Side-chain swaps in a minibinder against an IS21-like transposase domain

A protein surface that mixes greasy and charged side chains poses a double problem: a binder must cover the nonpolar parts while leaving polar groups with partners or access to water. Here that surface is a largely helical site on an IS21-like transposase C-terminal domain-containing protein from Sphingomonadaceae. All structures and binding outcomes below are computer predictions, not measurements.

Target sequence: MERPVLQPILAPFDGFHESEHAVTGTCLISFDRNRYSVMSRAARRTVQVRAYAGRIVIRCGEEIVGEHERHFGRNRTIYDPWHYLPVLAHKPGALRNGAPFQDWELPPSLHRLRRRLGHGDEADRRFVRVLSAVLTDGWSRSRRRCAKRWRAERSATT

Starting minibinder: GPSRTVRVTIPLDRDRRYRDPVALVFLEDGRVLEIPARIVEIDRDADEITVEFTIPADARIQLVVIMDDGDVIGVVRMR

This is the structural model for those sequences.
Amino acid sequence: MERPVLQPILAPFDGFHESEHAVTGTCLISFDRNRYSVMSRAARRTVQVRAYAGRIVIRCGEEIVGEHERHFGRNRTIYDPWHYLPVLAHKPGALRNGAPFQDWELPPSLHRLRRRLGHGDEADRRFVRVLSAVLTDGWSRSRRRCAKRWRAERSATT
Amino acid sequence: GPSRTVRVTIPLDRDRRYRDPVALVFLEDGRVLEIPARIVEIDRDADEITVEFTIPADARIQLVVIMDDGDVIGVVRMR
């Protein structure tokens, strides 16, 4: 952003606060009375949280390891299940039982695929391979706004 | 409705007996399609196979994951 001071008609300033946070072994940071997940590779490391009015961006060095809508309540834990994919590679059963994966909002085709692959560790490993390809491409990161659209579309049909 | 045919080329697995190829197609608009696919060419010199599937004509592809019998056998980024 080059020169916002030259715009007398107000564009919102992209103001932010930045602070350092330690990442727990369960891939969480504490920020403003809530906890937020980060990519599991950042576990037990220090990250920088850049807090905007409506969102936070979390970096480990130069790499973004988390991005969340900002929550202003207290005592909530906000998971991004995509952050925990490396854990699933070693413990595929956590997909069914792990806290980060409760109520995971995925496209209907992926839910159907999961059901078609069946039950058990082999089926879960196969599904995790699909999710890992998606994460590597970055499709899941760019689709967070689509999750809100999916909810809005359902409401519009009532 | 209107459709179009897409072909993608992925590495050949010489040890695999291909049985049930399926394209999992991730669209730019957030839709994800699961579409039956078929192998239309095997190039043993290049160690490649070409897989074909049909999607809605208005669909813009971001990522294709090719599966066979439940296994991921190829990943193709279109953009």

The binder has 79 residues, and every residue cited with a number above 100 belongs to the target. Each variant is built on and compared with the reference, the best design so far.

1. Val75Ile is expected to be a weaker binder. Val75, on binder strand 7, rests against the target's Ala133, and the variant has no reliable docking position. Isoleucine adds only one carbon to a nonpolar contact, so the old contact does little to explain the loss.

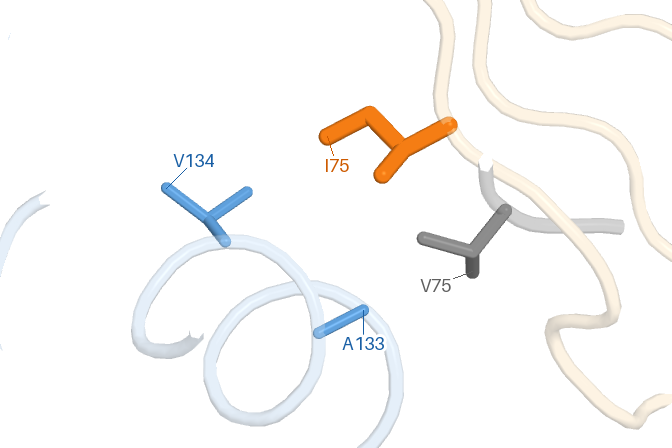
Val75Ile beside Ala133 and Val134, with the old side chain in gray, the new one in orange and target residues in blue. Here and below, any dashes link polar atoms that lie close in one sampled model; the text counts only contacts that most of the models share.

2. Asp71Tyr leaves predicted binding about level. On strand 7, the aspartate forms a salt bridge with the target's Arg126. Tyrosine instead lies against that arginine and hydrogen bonds to it and to Glu122. The new interactions seem only to repay the lost charge pair, and Asp71 stays.

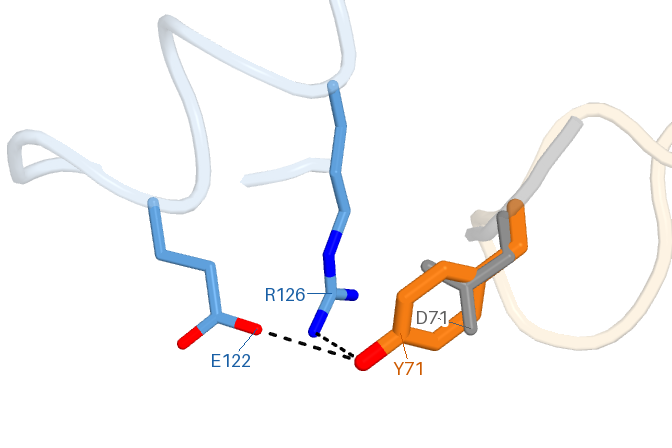
Asp71Tyr with the target's Glu122 and Arg126.

3. Gln62Lys, Asp69Tyr and Arg77Lys together underperform in silico. In the reference, Gln62 on strand 6 hydrogen bonds to Asp137 and leans on Trp139, Arg77 on strand 7 forms a salt bridge with Asp137, and loop residue Asp69 only grazes Arg126. The variant cannot be placed with confidence, and no single swap can be blamed.

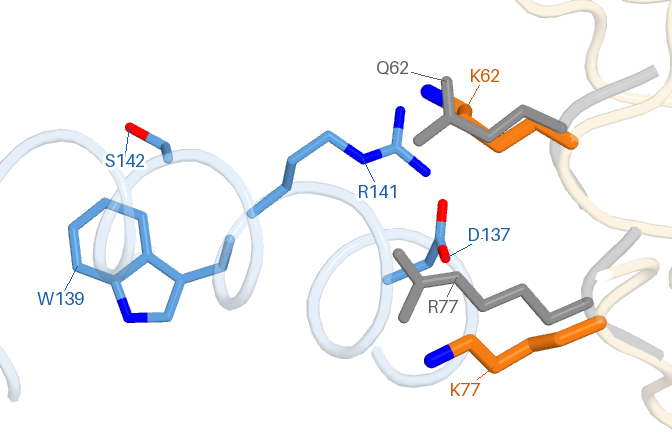
Gln62Lys and Arg77Lys near the target's Asp137, Trp139, Arg141 and Ser142.

4. Glu34Asp gives a predicted gain. The glutamate on strand 3 pairs with the target's Arg116, whereas aspartate pairs with both Arg112 and Arg116 and sits against Ser109. The shorter side chain probably holds the same charge in a better place, although binder Glu28 loses its backbone hydrogen bond to Arg143. This variant becomes the reference.

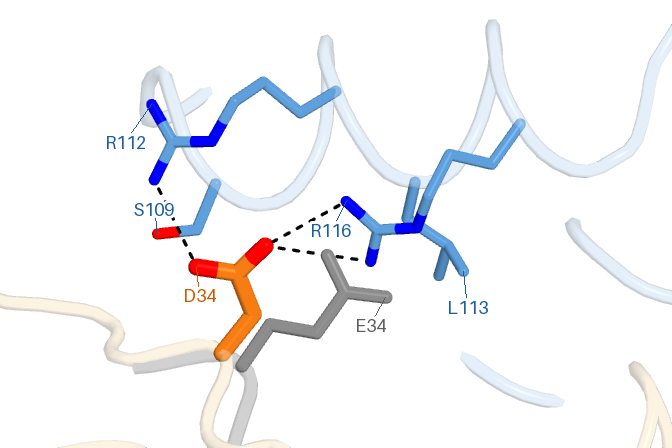
Glu34Asp with the target's Ser109, Arg112, Leu113 and Arg116.

5. Arg77Asp brings a large predicted loss. Arginine both touches the target's Asp137 and balances its charge. The variant has no dependable pose, plausibly because the swap removes a hydrogen-bond donor and sets two carboxylates face to face.

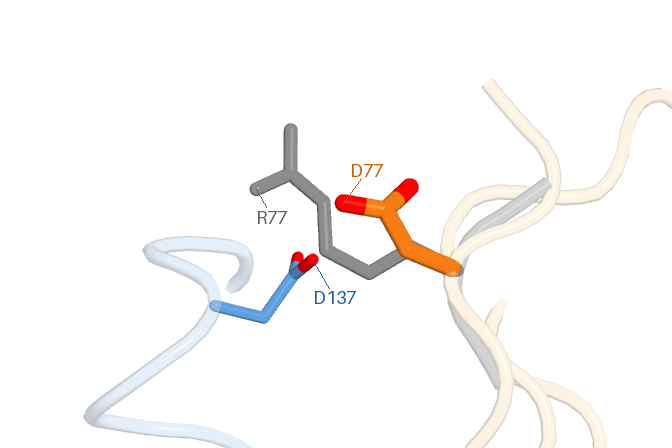
Arg77Asp near the target's Asp137, with the variant laid onto the earlier design's pose.

6. Leu24Ile, Leu63Ser and Asp69Glu combine into what is expected to be a much weaker binder. Leu24 on strand 2 normally meets Val130, and Leu63 on strand 6 covers Val134 and Asp137, while Asp69 is peripheral. No convincing complex emerges. Altering two nonpolar contacts at once may be the cause, but the effects are entangled.

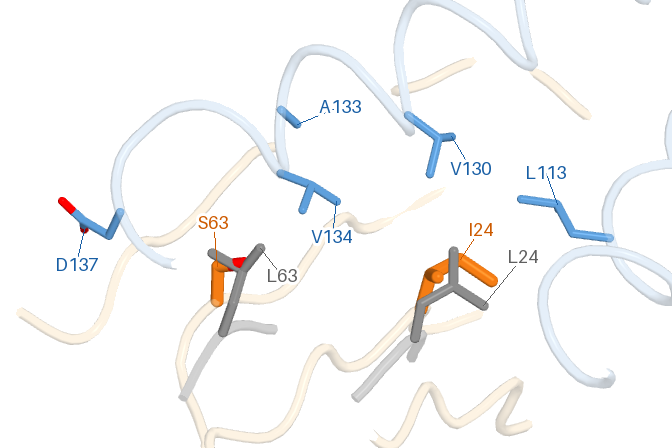
Leu63Ser and Leu24Ile near the target's Leu113, Val130, Ala133, Val134 and Asp137.

7. Leu63Ser alone underperforms in silico. Its docking is uncertain, and a small polar serine presumably cannot cover Val134 as leucine does. The loss is smaller than in variant 6, which suggests that one or both of the other swaps there also cost something.

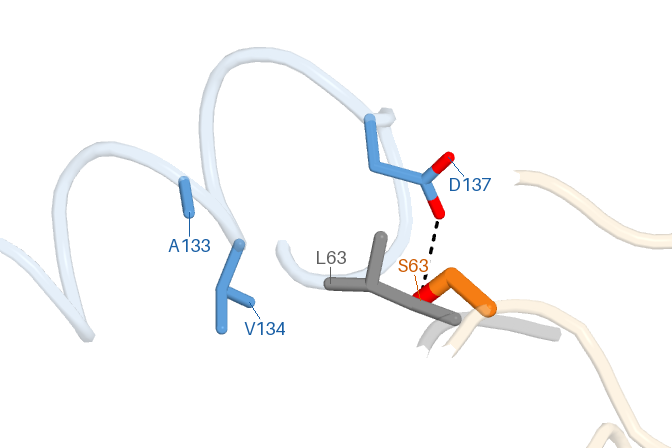
Leu63Ser beside the target's Ala133, Val134 and Asp137.

8. Leu24Ala produces a large predicted loss. Leucine reaches the target's Val130, and with only a methyl group in its place the binder finds no trustworthy position. Position 24 appears to need nonpolar bulk.

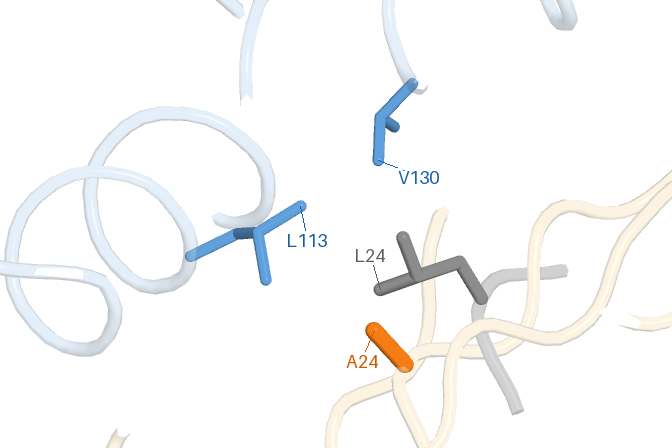
Leu24Ala near the target's Leu113 and Val130.

9. Arg31Lys, Gln62Asn and Asp69Glu underperform badly in silico. Arg31 on strand 3 only brushes Trp139, and Asp69 hardly meets Arg126, whereas Gln62 engages both Asp137 and Trp139. Shortening that amide is a reasonable suspect, but it is not tested alone, and the variant offers no reliable complex to inspect.

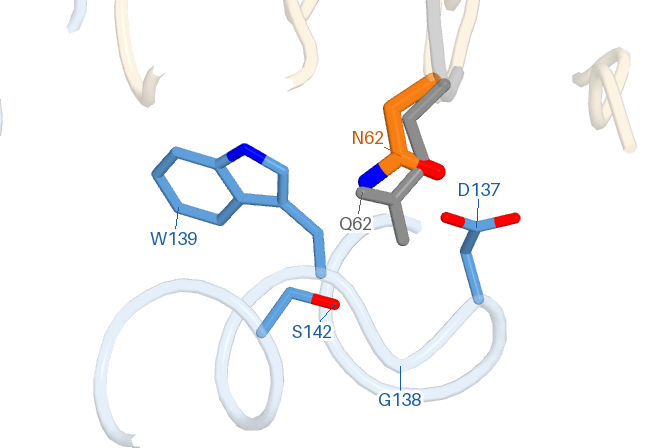
Gln62Asn near the target's Asp137, Gly138, Trp139 and Ser142.

10. Arg77Phe is expected to be a far weaker binder. The salt bridge to Asp137 is no longer possible, and the binder's placement becomes unclear. Phenylalanine offers a carboxylate no hydrogen bond, so bulk alone seems insufficient here.

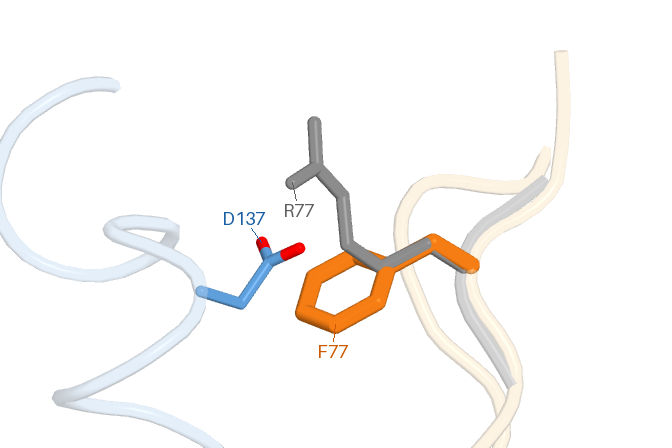
Arg77Phe near the target's Asp137, with the variant laid onto the earlier design's pose.

11. Val32Ser leads to a steep predicted loss. Val32 on strand 3 nestles against Pro107, Ser109 and Trp139 and makes a backbone hydrogen bond to Ser109. The variant does not dock convincingly. Serine could in principle keep the backbone bond, so the missing nonpolar surface is the likelier cause.

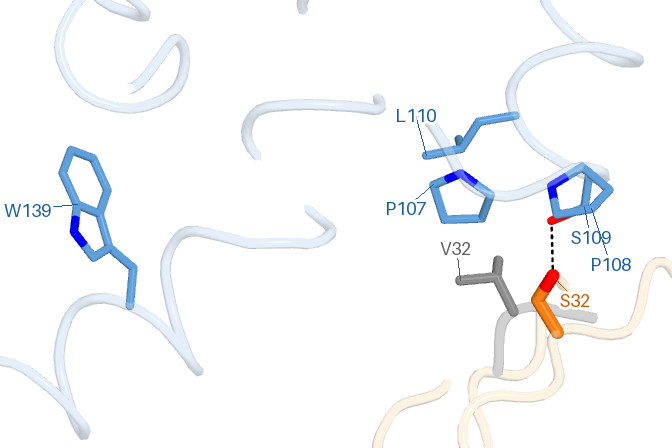
Val32Ser among the target's Pro107, Pro108, Ser109, Leu110 and Trp139.

12. Arg77His outperforms the reference by a wide margin in silico. Histidine stays against the target's Asp137 and replaces the salt bridge with a hydrogen bond, while binder Glu28 regains its backbone bond to Arg143. Set beside the aspartate and phenylalanine variants, this suggests that a compact, well-placed donor matters more than a full positive charge. His77 is carried forward.

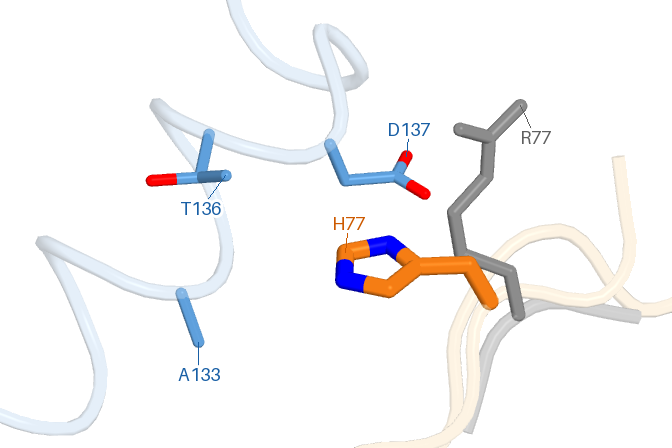
Arg77His with the target's Ala133, Thr136 and Asp137.

13. Leu24Phe, Glu28Ser and Val75Ile together yield a predicted gain. Where leucine met Val130, Phe24 spreads across Ser109, Arg112, Leu113 and Arg116. Ser28, in a loop, only skims Ser142 and Cys146 and gives up the backbone bond to Arg143, while Ile75 keeps the Ala133 contact. Elsewhere on the binder, Gly30 moves its backbone hydrogen bond from Trp150 to Arg143, Val22 meets Arg116, and Met67 leaves Val130. Asp34 loses its Arg116 salt bridge but gains a backbone bond to Ser109. The broad aromatic contact is an attractive explanation, especially as Val75Ile alone was a predicted loss in the starting design, but no variant isolates it. All three swaps enter the reference.

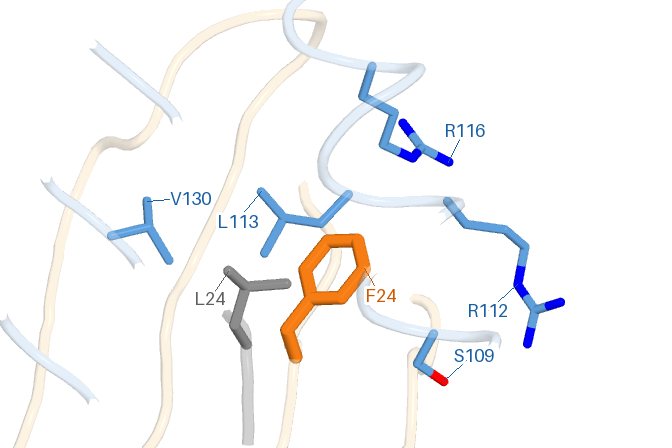
Leu24Phe with the target's Ser109, Arg112, Leu113, Arg116 and Val130.

14. Val22Tyr is expected to be a weaker binder. Both side chains lie against the target's Arg116 from strand 2. Binder Val65 gains a contact with Val130, but Asp34 loses its backbone bond to Ser109 and Gln62 its hydrogen bond to Ser142. The larger ring may nudge the binder out of alignment.

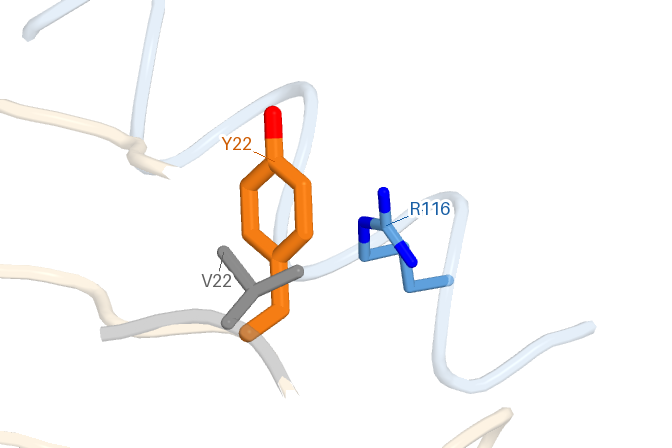
Val22Tyr beside the target's Arg116.

15. Phe26Tyr causes a large predicted loss. Phe26 on strand 2 sits among the target's Leu110, Val134 and Trp139, and one added hydroxyl leaves the binder without a credible pose. This hydrophobic pocket probably has neither room nor a partner for it.

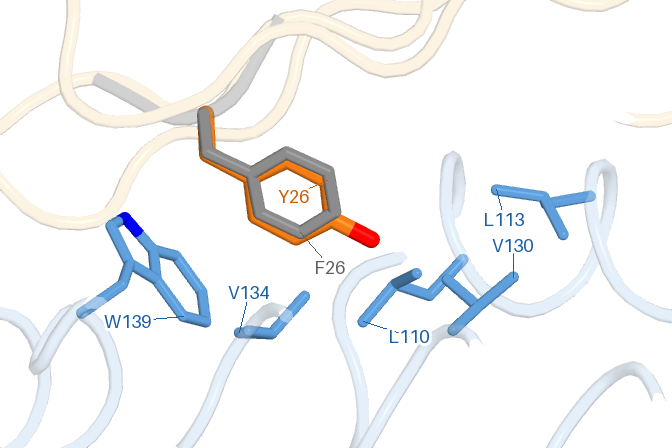
Phe26Tyr near the target's Leu110, Leu113, Val130, Val134 and Trp139, with the variant laid onto the earlier design's pose.

16. Asp20Leu, Leu63Asn and His77Lys underperform in silico. Loop residue 20 gives up its salt bridge with Arg116 and makes no lasting contact. Asn63 still touches Val134 but no longer Asp137, with which Lys77 forms a salt bridge in place of histidine's hydrogen bond. Binder Val32 gains Leu110, but the Gly30–Arg143 and Gln62–Asp137 hydrogen bonds and the Ile75–Ala133 contact disappear. The new charge pair seems not to offset these scattered losses, which cannot be assigned to one swap.

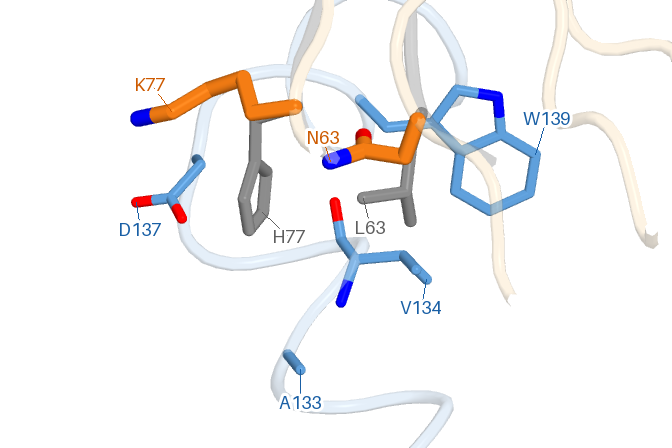
Leu63Asn and His77Lys with the target's Ala133, Val134, Asp137 and Trp139.

17. Leu33Phe, Asp34Tyr and Arg79Lys are together expected to make a much weaker binder. Leu33 on strand 3 and the terminal Arg79 make only glancing contact with Ser109 and Asp137, respectively. Asp34, by contrast, hydrogen bonds to Ser109 and pairs with Arg112. No reliable pose remains, and losing that carboxylate is the most plausible cause, though it is not isolated.

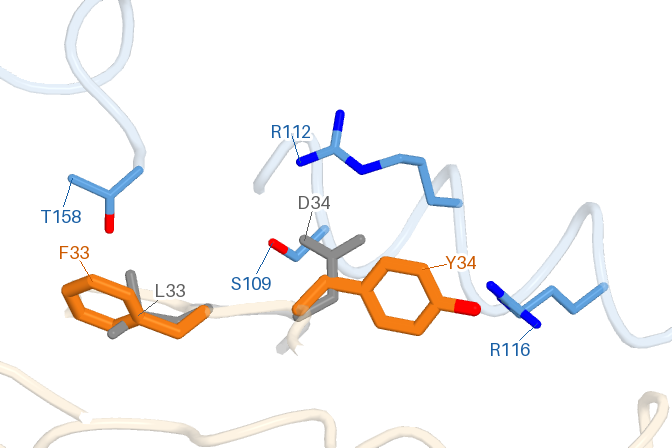
Asp34Tyr and Leu33Phe near the target's Ser109, Arg112 and Arg116, with the variant laid onto the earlier design's pose.

The best design overall is variant 13, which carries Leu24Phe, Glu28Ser, Glu34Asp, Val75Ile and Arg77His. It far outperforms the starting design in silico, and its interface is predicted with confidence.

Final minibinder: GPSRTVRVTIPLDRDRRYRDPVAFVFLSDGRVLDIPARIVEIDRDADEITVEFTIPADARIQLVVIMDDGDVIGIVHMR

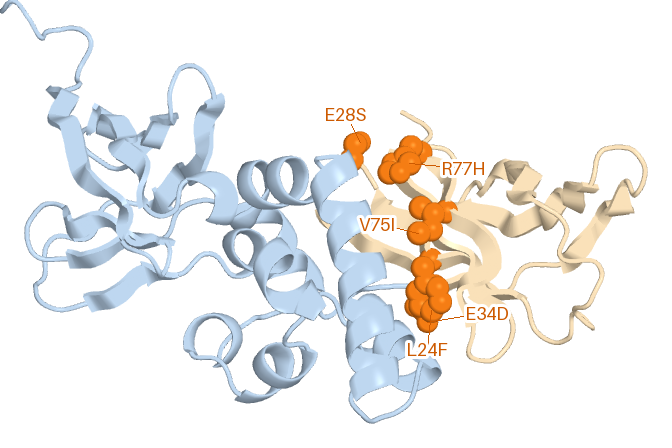
The whole final complex, with the target in pale blue, the binder in pale orange and side chains that differ from the start as orange spheres.

For this target, the predictions favor a nonpolar center on the binder: Phe26 in the pocket formed by Leu110, Val134 and Trp139, Val32 against Pro107 and Trp139, Leu63 over Val134, and a large hydrophobic residue at 24, where phenylalanine spans Leu113 and the neighboring arginines. Around it they favor a short acid at 34, facing Arg112, and hydrogen-bond donors toward Asp137, with histidine the best residue tried at 77. Gln62 and Asp20 look worth keeping, although both were changed only in combinations, and position 71 accepts aspartate or tyrosine opposite Arg126. The predictions disfavor a hydroxyl on the ring at 26, serine at 32 or 63, alanine at 24, tyrosine at 22, and an acid or a purely nonpolar ring at 77.